# Shaping a nanobody against a bacterial peptidase A2 protein

An arginine on one strand of the target, a bacterial peptidase A2 domain-containing protein, meets much of the starting nanobody's CDR3 loop. Every structure and outcome described here is predicted by computation rather than measured.

Target sequence: MSIEFPLRQKRTPFGLVSDPKIPVTIRLLRGDRRYYFLLDTGADFSLAPRRLAHQVGLDWEQLRASQVIGVEQRGVNARVGRLPIRVGPLDFTVRCFFVDALRTPFILGRADFLDHLILHIDPSARRIILDDIP

Starting nanobody: QVQLQESGGGLVQAGGSLRLSCAASGNISSIVYMGWYRQAPGKERELVAGIFLFGSTKYADSVKGRFTISRDNAKNTVYLQMNSLKPEDTAVYYCAVATYNSAGPPNEPDYWGQGTQVTVSS

Predicted starting complex, target first:
């Protein structure tokens, strides 16, 4: 099975670059909401801001504490839990680090997601294809 | 803490039907996945059917087209409709749930019911 999304571009001070984000539906306590997550083959696990954990109804104190190891800095507090997501017509549950820092990105990583599919990023066709989904 | 209570097991002739129920109570808002598992004598416990928070389902190959999992969110109850039963379906059937609060692999159950016996006679 495959799912297709548009590959958009973002403007940087050095020109346009591809921006491989896809819409992801998350069930919040208040209702379902769509978030754009960056597809990141360099991330072991998915990431989201701490506020998302609260909005889905997780008890922050019951989540397992951990730290997110970044390229530049260490010691950013995070907690790990399971995050149900809907991508197109398909449902996934991914282990997600909820990061207690300002400006935390929404990231889909390898564990529980990218490791289970074939990712095509096609800038000439302006398409993202998630393929060979079981 | 989630409590699971199965019901609906019993003895049935081959070709017959049963409907299993699993009522969840306690911290039900933490549930991200519910599934039915079975264990026959001398065999390992295996997944039969699962249902995700958003409603997608998955099935073991051996039951596809015969069994249907469904959920009633108002009652916090998941069902397994078992049609065209075979003697090979004889097992103890367990309801199980996975919750938000685990760092383990997704959909690995955290809480299990006590099980209900299904026996299919030839």
């Amino acid at each position: 099975m495959s799912i297709e999304f548009p590959l958009r571009q973002k403007r940087t001070p050095f020109g346009l670059v591809s921006d491989p984000k896809i819409p992801v539906t998350i069930r919040l306590l208040r209702g379902d909401r769509r978030y754009y997550f960056l597809l990141d083959t360099g991330a072991d696990f998915s990431l989201a801001p701490r506020r998302l954990a609260h909005q889905v109804g997780l008890d922050w104190e019951q989540l397992r504490a951990s730290q997110v190891i970044g390229v530049e800095q260490r010691g950013v507090n995070a907690r790990v839990g399971r995050l149900p997501i809907r991508v197109g017509p398909l449902d996934f549950t991914v282990r997600c680090f909820f990061v207690d820092a300002l400006r935390t990105p929404f990231i889909l990583g390898r564990a529980d997601f990218l490791d289970h599919l074939i990712l095509h990023i096609d800038p000439s066709a302006r398409r993202i294809i998630l393929d060979d989904i079981p | 803490q989630v409590q699971l209570q199965e019901s609906g097991g019993g003895l049935v002739q081959a070709g017959g039907s049963l409907r299993l129920s699993c009522a969840a109570s306690g911290n039900i808002s933490s549930i991200v996945y519910m599934g039915w598992y079975r264990q026959a004598p001398g065999k390992e416990r295996e997944l039969v059917a699962g249902i995700f928070l958003f409603g997608s389902t998955k099935y073991a190959d051996s039951v596809k087209g015969r069994f249907t999992i469904s959920r009633d969110n108002a009652k916090n109850t998941v069902y397994l409709q078992m049609n065209s039963l075979k003697p090979e379906d004889t097992a103890v059937y367990y309801c199980a749930v996975a919750t938000y609060n685990s760092a383990g692999p997704p959909n690995e159950p955290d809480y299990w019911g006590q099980g209900t016996q299904v026996t299919v006679s030839s």

Numbering runs sequentially along each chain, not by an antibody scheme. The arginine is target R82. Nearby, the binder's CDR2 lies against strands bearing target R27, P84 and D91. Each candidate is made from, and compared with, the best design so far, called the parent sequence.

## 1. Y100S/S102A/G104H

What does Y100S/S102A/G104H do in CDR3? The candidate ranks worse than the parent sequence. Binder Y100 rests against target V56, L58 and P84, whereas serine reaches only L58 of these, though its backbone still bonds to R82. Binder A102 loses serine's hydrogen bond to R82, H104 adds one, and A103 leaves target V80. Reduced packing may explain the decline, but no mutation is isolated.

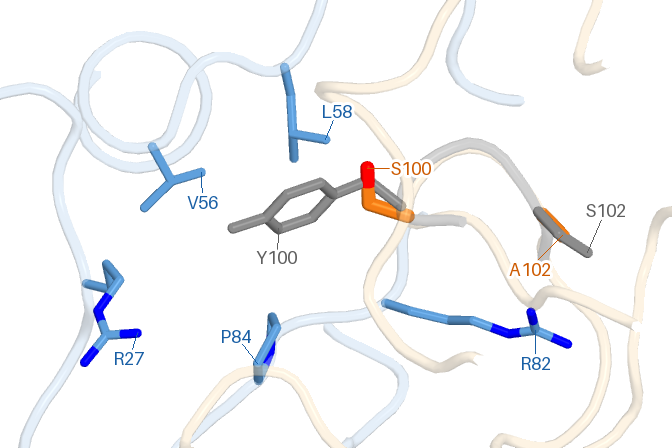
Y100S and S102A near target V56, L58, R82 and P84, with old side chains gray, new ones orange and target residues blue. Each close-up shows one of several predicted models, with close polar atoms joined by dashes; only those that persist from model to model count as bonds in the text.

## 2. S56K/T99Q/P106T

How does S56K/T99Q/P106T fare? It scores far below the parent sequence, and no reliable complex emerges. In the parent, CDR2's S56 hydrogen-bonds to target D91, while in CDR3 the T99 backbone bonds to target R82 and P106 sits against T93 and D112. Lysine might seem a natural partner for D91, but this combination shows no such benefit.

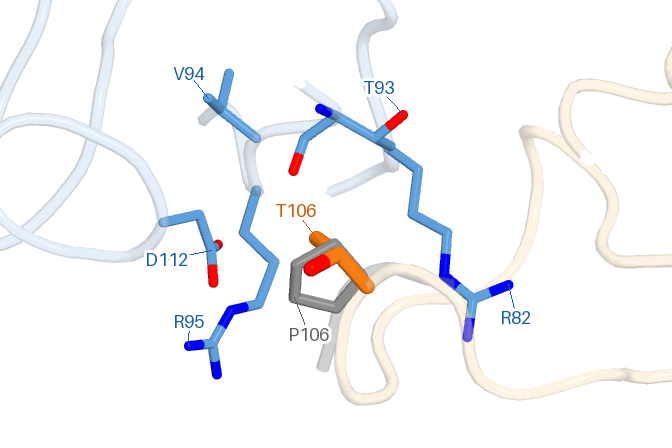
P106T beside target T93 and D112.

## 3. F54Y/G55L/N107S

What follows from F54Y/G55L/N107S? The result ranks far worse and cannot be placed with confidence. CDR2's F54 nestles among target T25, I26, R27, P84, I85, R86 and D91, whereas binder G55 and N107 only graze the surface. An added hydroxyl and a neighboring leucine could crowd this snug site.

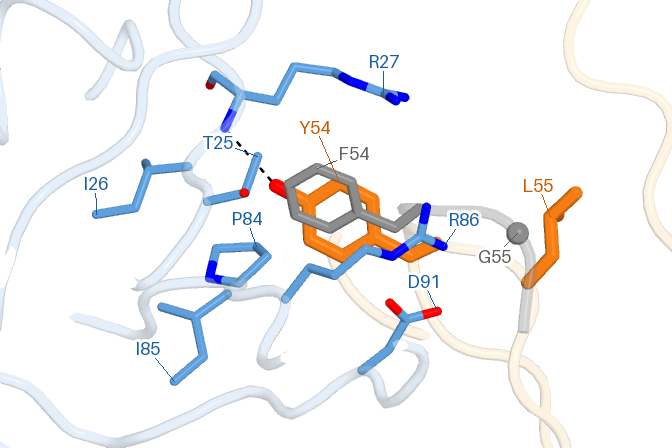
F54Y and G55L among target T25, R27, P84, R86 and D91.

## 4. V32I/F52M/N101S

Where does V32I/F52M/N101S, with a mutation in each CDR, land? It scores above the parent sequence and replaces it. Binder I32 keeps valine's contact with target P84 and also reaches R82. Flexible M52 touches target F92 as well as D91. Binder S101 stays peripheral, and unchanged N107 gains a hydrogen bond to target T93. Broader packing plausibly helps, though the credit belongs to the set.

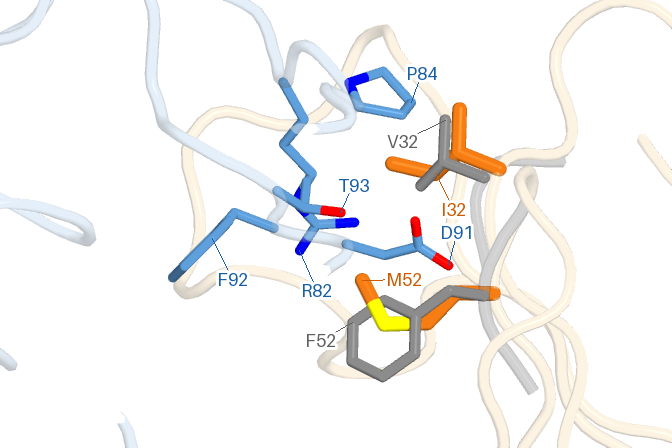
V32I and F52M with target R82, P84, D91 and F92.

## 5. T99I/Y100E/G104P

How does CDR3 take T99I/Y100E/G104P? This candidate ranks far worse, with no dependable placement. All three original residues use their backbones to hydrogen-bond with target R82. Proline restricts backbone shape where glycine allows freedom, and glutamate brings charge toward nonpolar target V56, L58 and P84. Either could unsettle the loop.

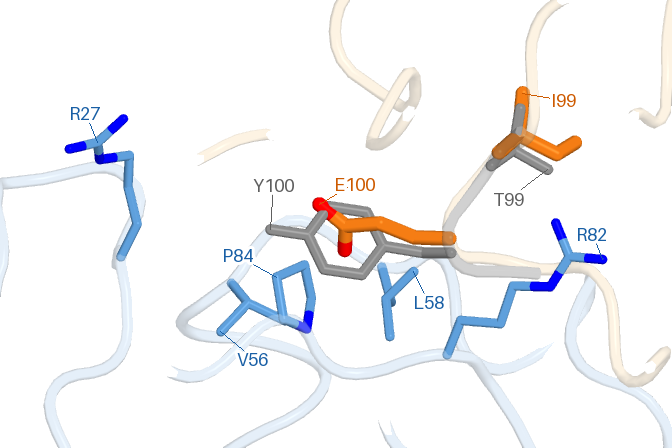
Y100E and T99I near target V56, L58, R82 and P84.

## 6. I32V/Y100N/P106R

Does I32V/Y100N/P106R shift the ranking? It comes out about level, and the parent sequence stays. Binder V32 gives up target R82, N100 loses target V56 and P84, and S102 drops its hydrogen bond to R82. Meanwhile, binder R106 trades target T93 for packing and a hydrogen bond with H116, and its backbone bonds to R82. Gains and losses may cancel.

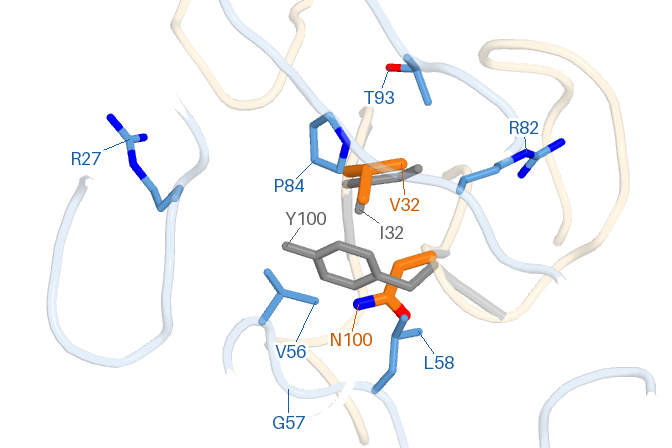
Y100N and I32V with target V56, L58, R82 and P84.

## 7. L53W/A103L/E108D

What comes of L53W/A103L/E108D? It falls far below the parent sequence, leaving the binding geometry uncertain. CDR2's L53 lies against target R27 and P84. In CDR3, A103 touches target V80 and the E108 backbone bonds to R82. Tryptophan or leucine may be too bulky here, although the shortened acid cannot be excluded.

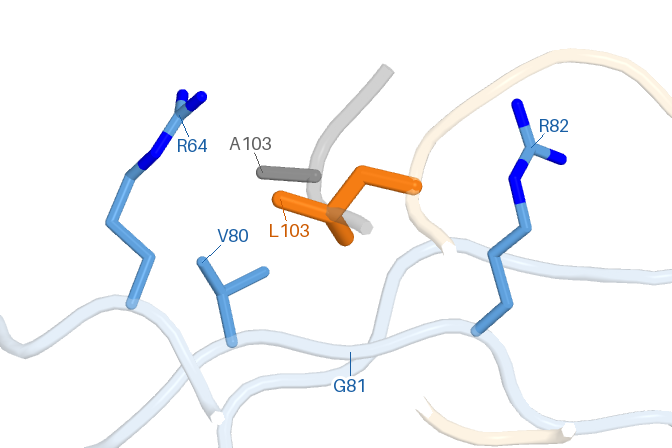
A103L beside target R64, V80 and R82.

## 8. D110A

What does D110A do alone? The candidate ranks worse. CDR3's D110 forms a salt bridge with target R82, while alanine makes no lasting contact. The binder's T99 backbone also loses its bond to R82, and S102 now bonds through its backbone instead of its hydroxyl. The negative charge probably helps hold the arginine in position for the rest of the loop.

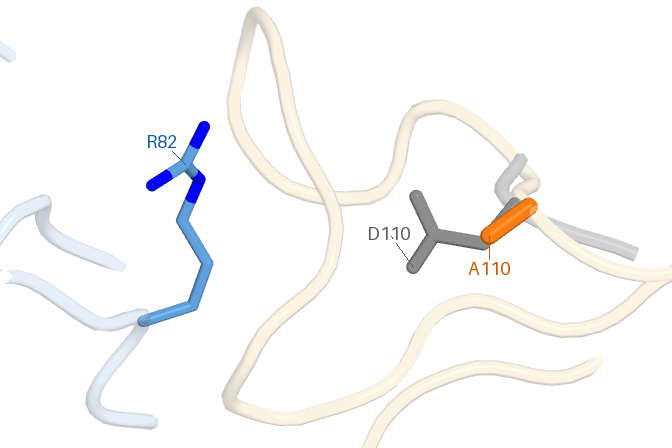
D110A next to target R82.

## 9. T99I

And T99I by itself? It ranks better and becomes the parent sequence. Binder position 99 makes the same backbone hydrogen bond to target R82 as before, so the contacts do not explain the gain. The result does suggest that candidate 5 suffers from its other mutations, or from the combination.

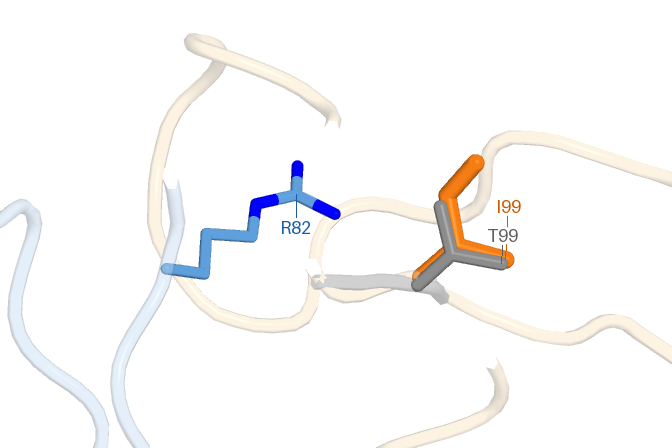
T99I next to target R82.

## 10. F54T/I99R/P106R

How does F54T/I99R/P106R compare? It scores far below the parent sequence and yields no trustworthy complex. Threonine is probably too small to fill the place of binder F54, and R99 puts positive charge near target R82. P106R also appears in the level-ranking candidate 6, making it a less likely cause.

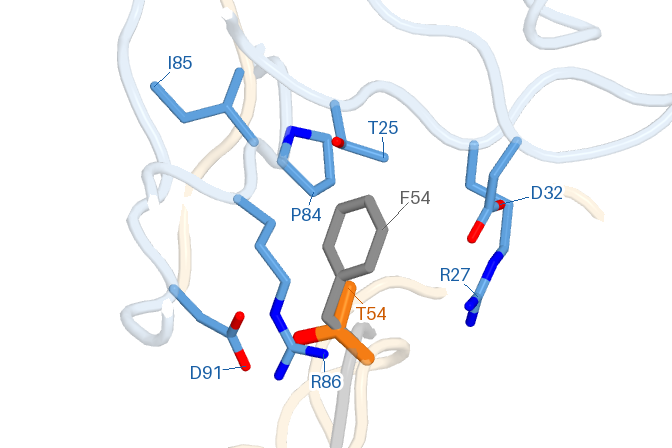
F54T laid onto the earlier design's pose, near target T25, R27, P84 and R86.

## 11. F54E/A98D/P105E

What happens when F54E/A98D/P105E brings acids to this arginine-bearing surface? The ranking is far worse, with no clear docking arrangement. Binder A98 skims target R82 and the P105 backbone bonds to it, but proximity does not guarantee a salt bridge. Losing the F54 ring and proline's rigidity may outweigh any attraction.

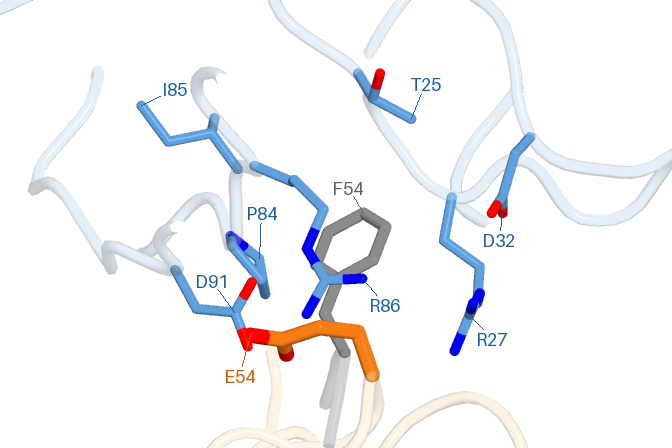
F54E laid onto the earlier design's pose, near target R27, P84, R86 and D91.

## 12. F54Y/I99L/N107R

Where does F54Y/I99L/N107R stand? It ranks far worse, and its position on the target is unresolved. The mutations add a hydroxyl to the CDR2 ring, move a side-chain branch near target R82, and replace the asparagine that bonds to target T93. Their effects cannot be separated here.

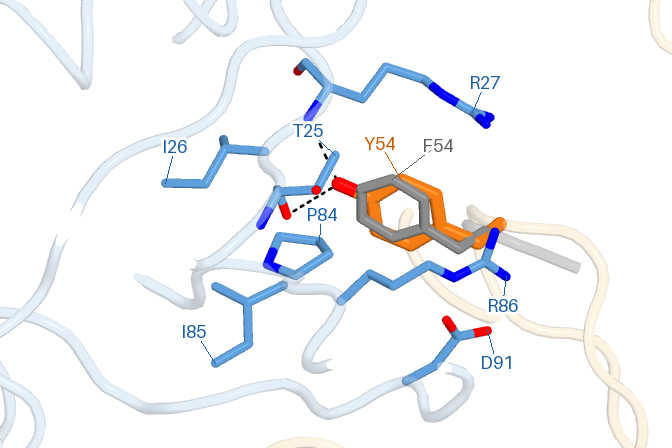
F54Y among target T25, I26, R27, P84 and R86.

## 13. A98T/G104L/D110T

What is the effect of A98T/G104L/D110T? The candidate scores far below the parent sequence, without a credible complex. Threonine cannot reproduce binder D110's salt bridge to target R82, a loss that already costs in candidate 8. Extra bulk at binder positions 98 and 104, both near that arginine, may compound it.

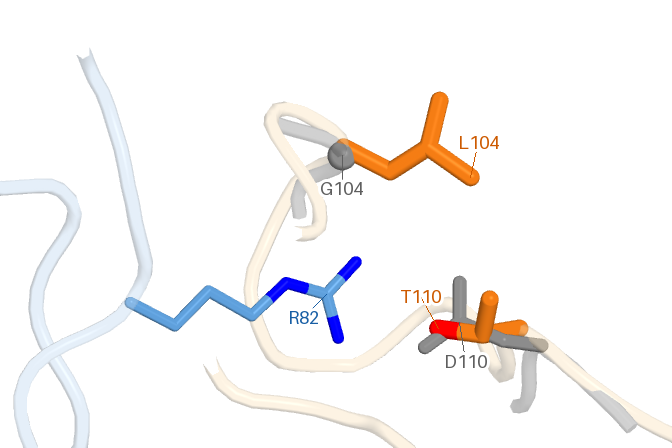
G104L and D110T around target R82.

## 14. I28T/Y100Q/A103P

How does I28T/Y100Q/A103P turn out? It scores above the parent sequence, and all three mutations carry forward. Binder Q100 retains tyrosine's contacts with target V56, L58 and P84, keeps the backbone pairing with R82, and adds a side-chain hydrogen bond to that residue's backbone. Binder P103 touches target R64 as well as V80, while CDR1 position 28 has no stable contact before or after. Glutamine's reach, longer than serine's or asparagine's, may contribute, as may proline's stiffness.

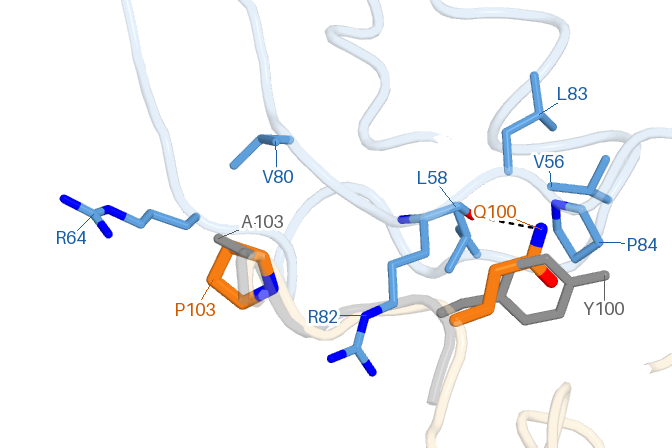
Y100Q and A103P with target V56, L58, R64, V80, R82 and P84.

## 15. F54Y

What does F54Y do on its own? It ranks worse, so phenylalanine stays. Binder Y54 gains a hydrogen bond to the backbone of target R27 but loses T25 and I26, and binder L53 loses both its packing and its backbone bond with R27. Accommodating the hydroxyl seems to disturb CDR2's fit, which may account for part of the drops in candidates 3 and 12.

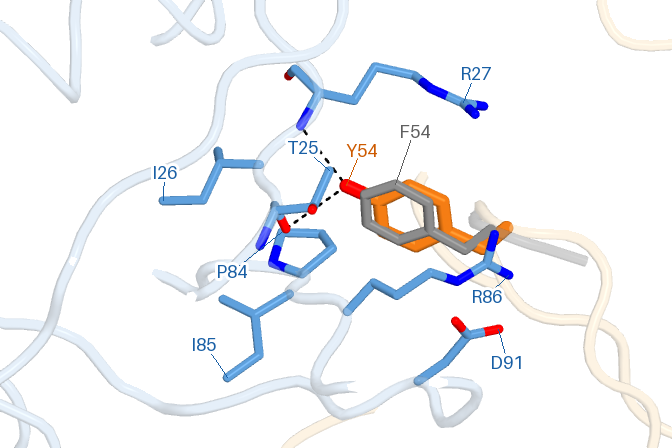
F54Y with target T25, I26, R27, P84 and D91.

## What this target wants

The best design is candidate 14, which carries I28T/V32I/F52M/T99I/Y100Q/N101S/A103P. It ranks far better than the start, and its interface is confidently predicted.

Final nanobody: QVQLQESGGGLVQAGGSLRLSCAASGNTSSIIYMGWYRQAPGKERELVAGIMLFGSTKYADSVKGRFTISRDNAKNTVYLQMNSLKPEDTAVYYCAVAIQSSPGPPNEPDYWGQGTQVTVSS

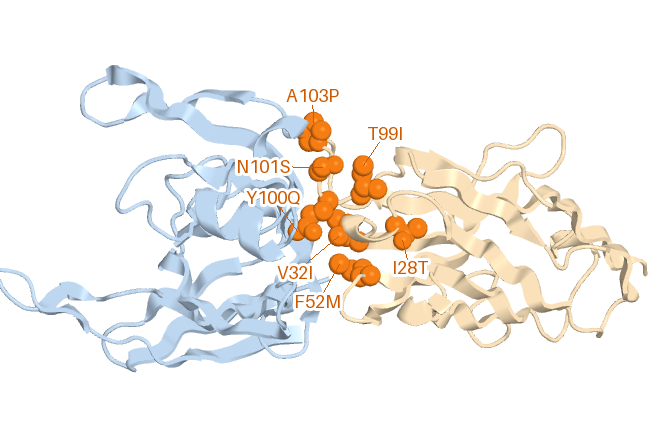
The whole final complex, with the target pale blue, the binder pale orange and side chains that differ from the start as orange spheres.

The predictions favor a binder with two anchors. In CDR2, phenylalanine at 54 fits among the target strands, supported by L53 against target R27 and S56 against D91. In CDR3, backbone hydrogen bonds surround target R82, and aspartate at 110 supplies the opposing charge.

Around these anchors, the predictions prefer isoleucine to threonine at binder position 99. They also favor nonpolar I32 and M52, a glutamine at 100 that both packs and hydrogen-bonds, and proline at 103, though these gains appear only in combinations.

The clearest changes to avoid are adding a hydroxyl to binder F54 and removing the charge at 110. More tentatively, the predictions discourage small or acidic residues at 54, added bulk at 53 and 55, new charges at 98 through 100, and replacing the glycine at 104.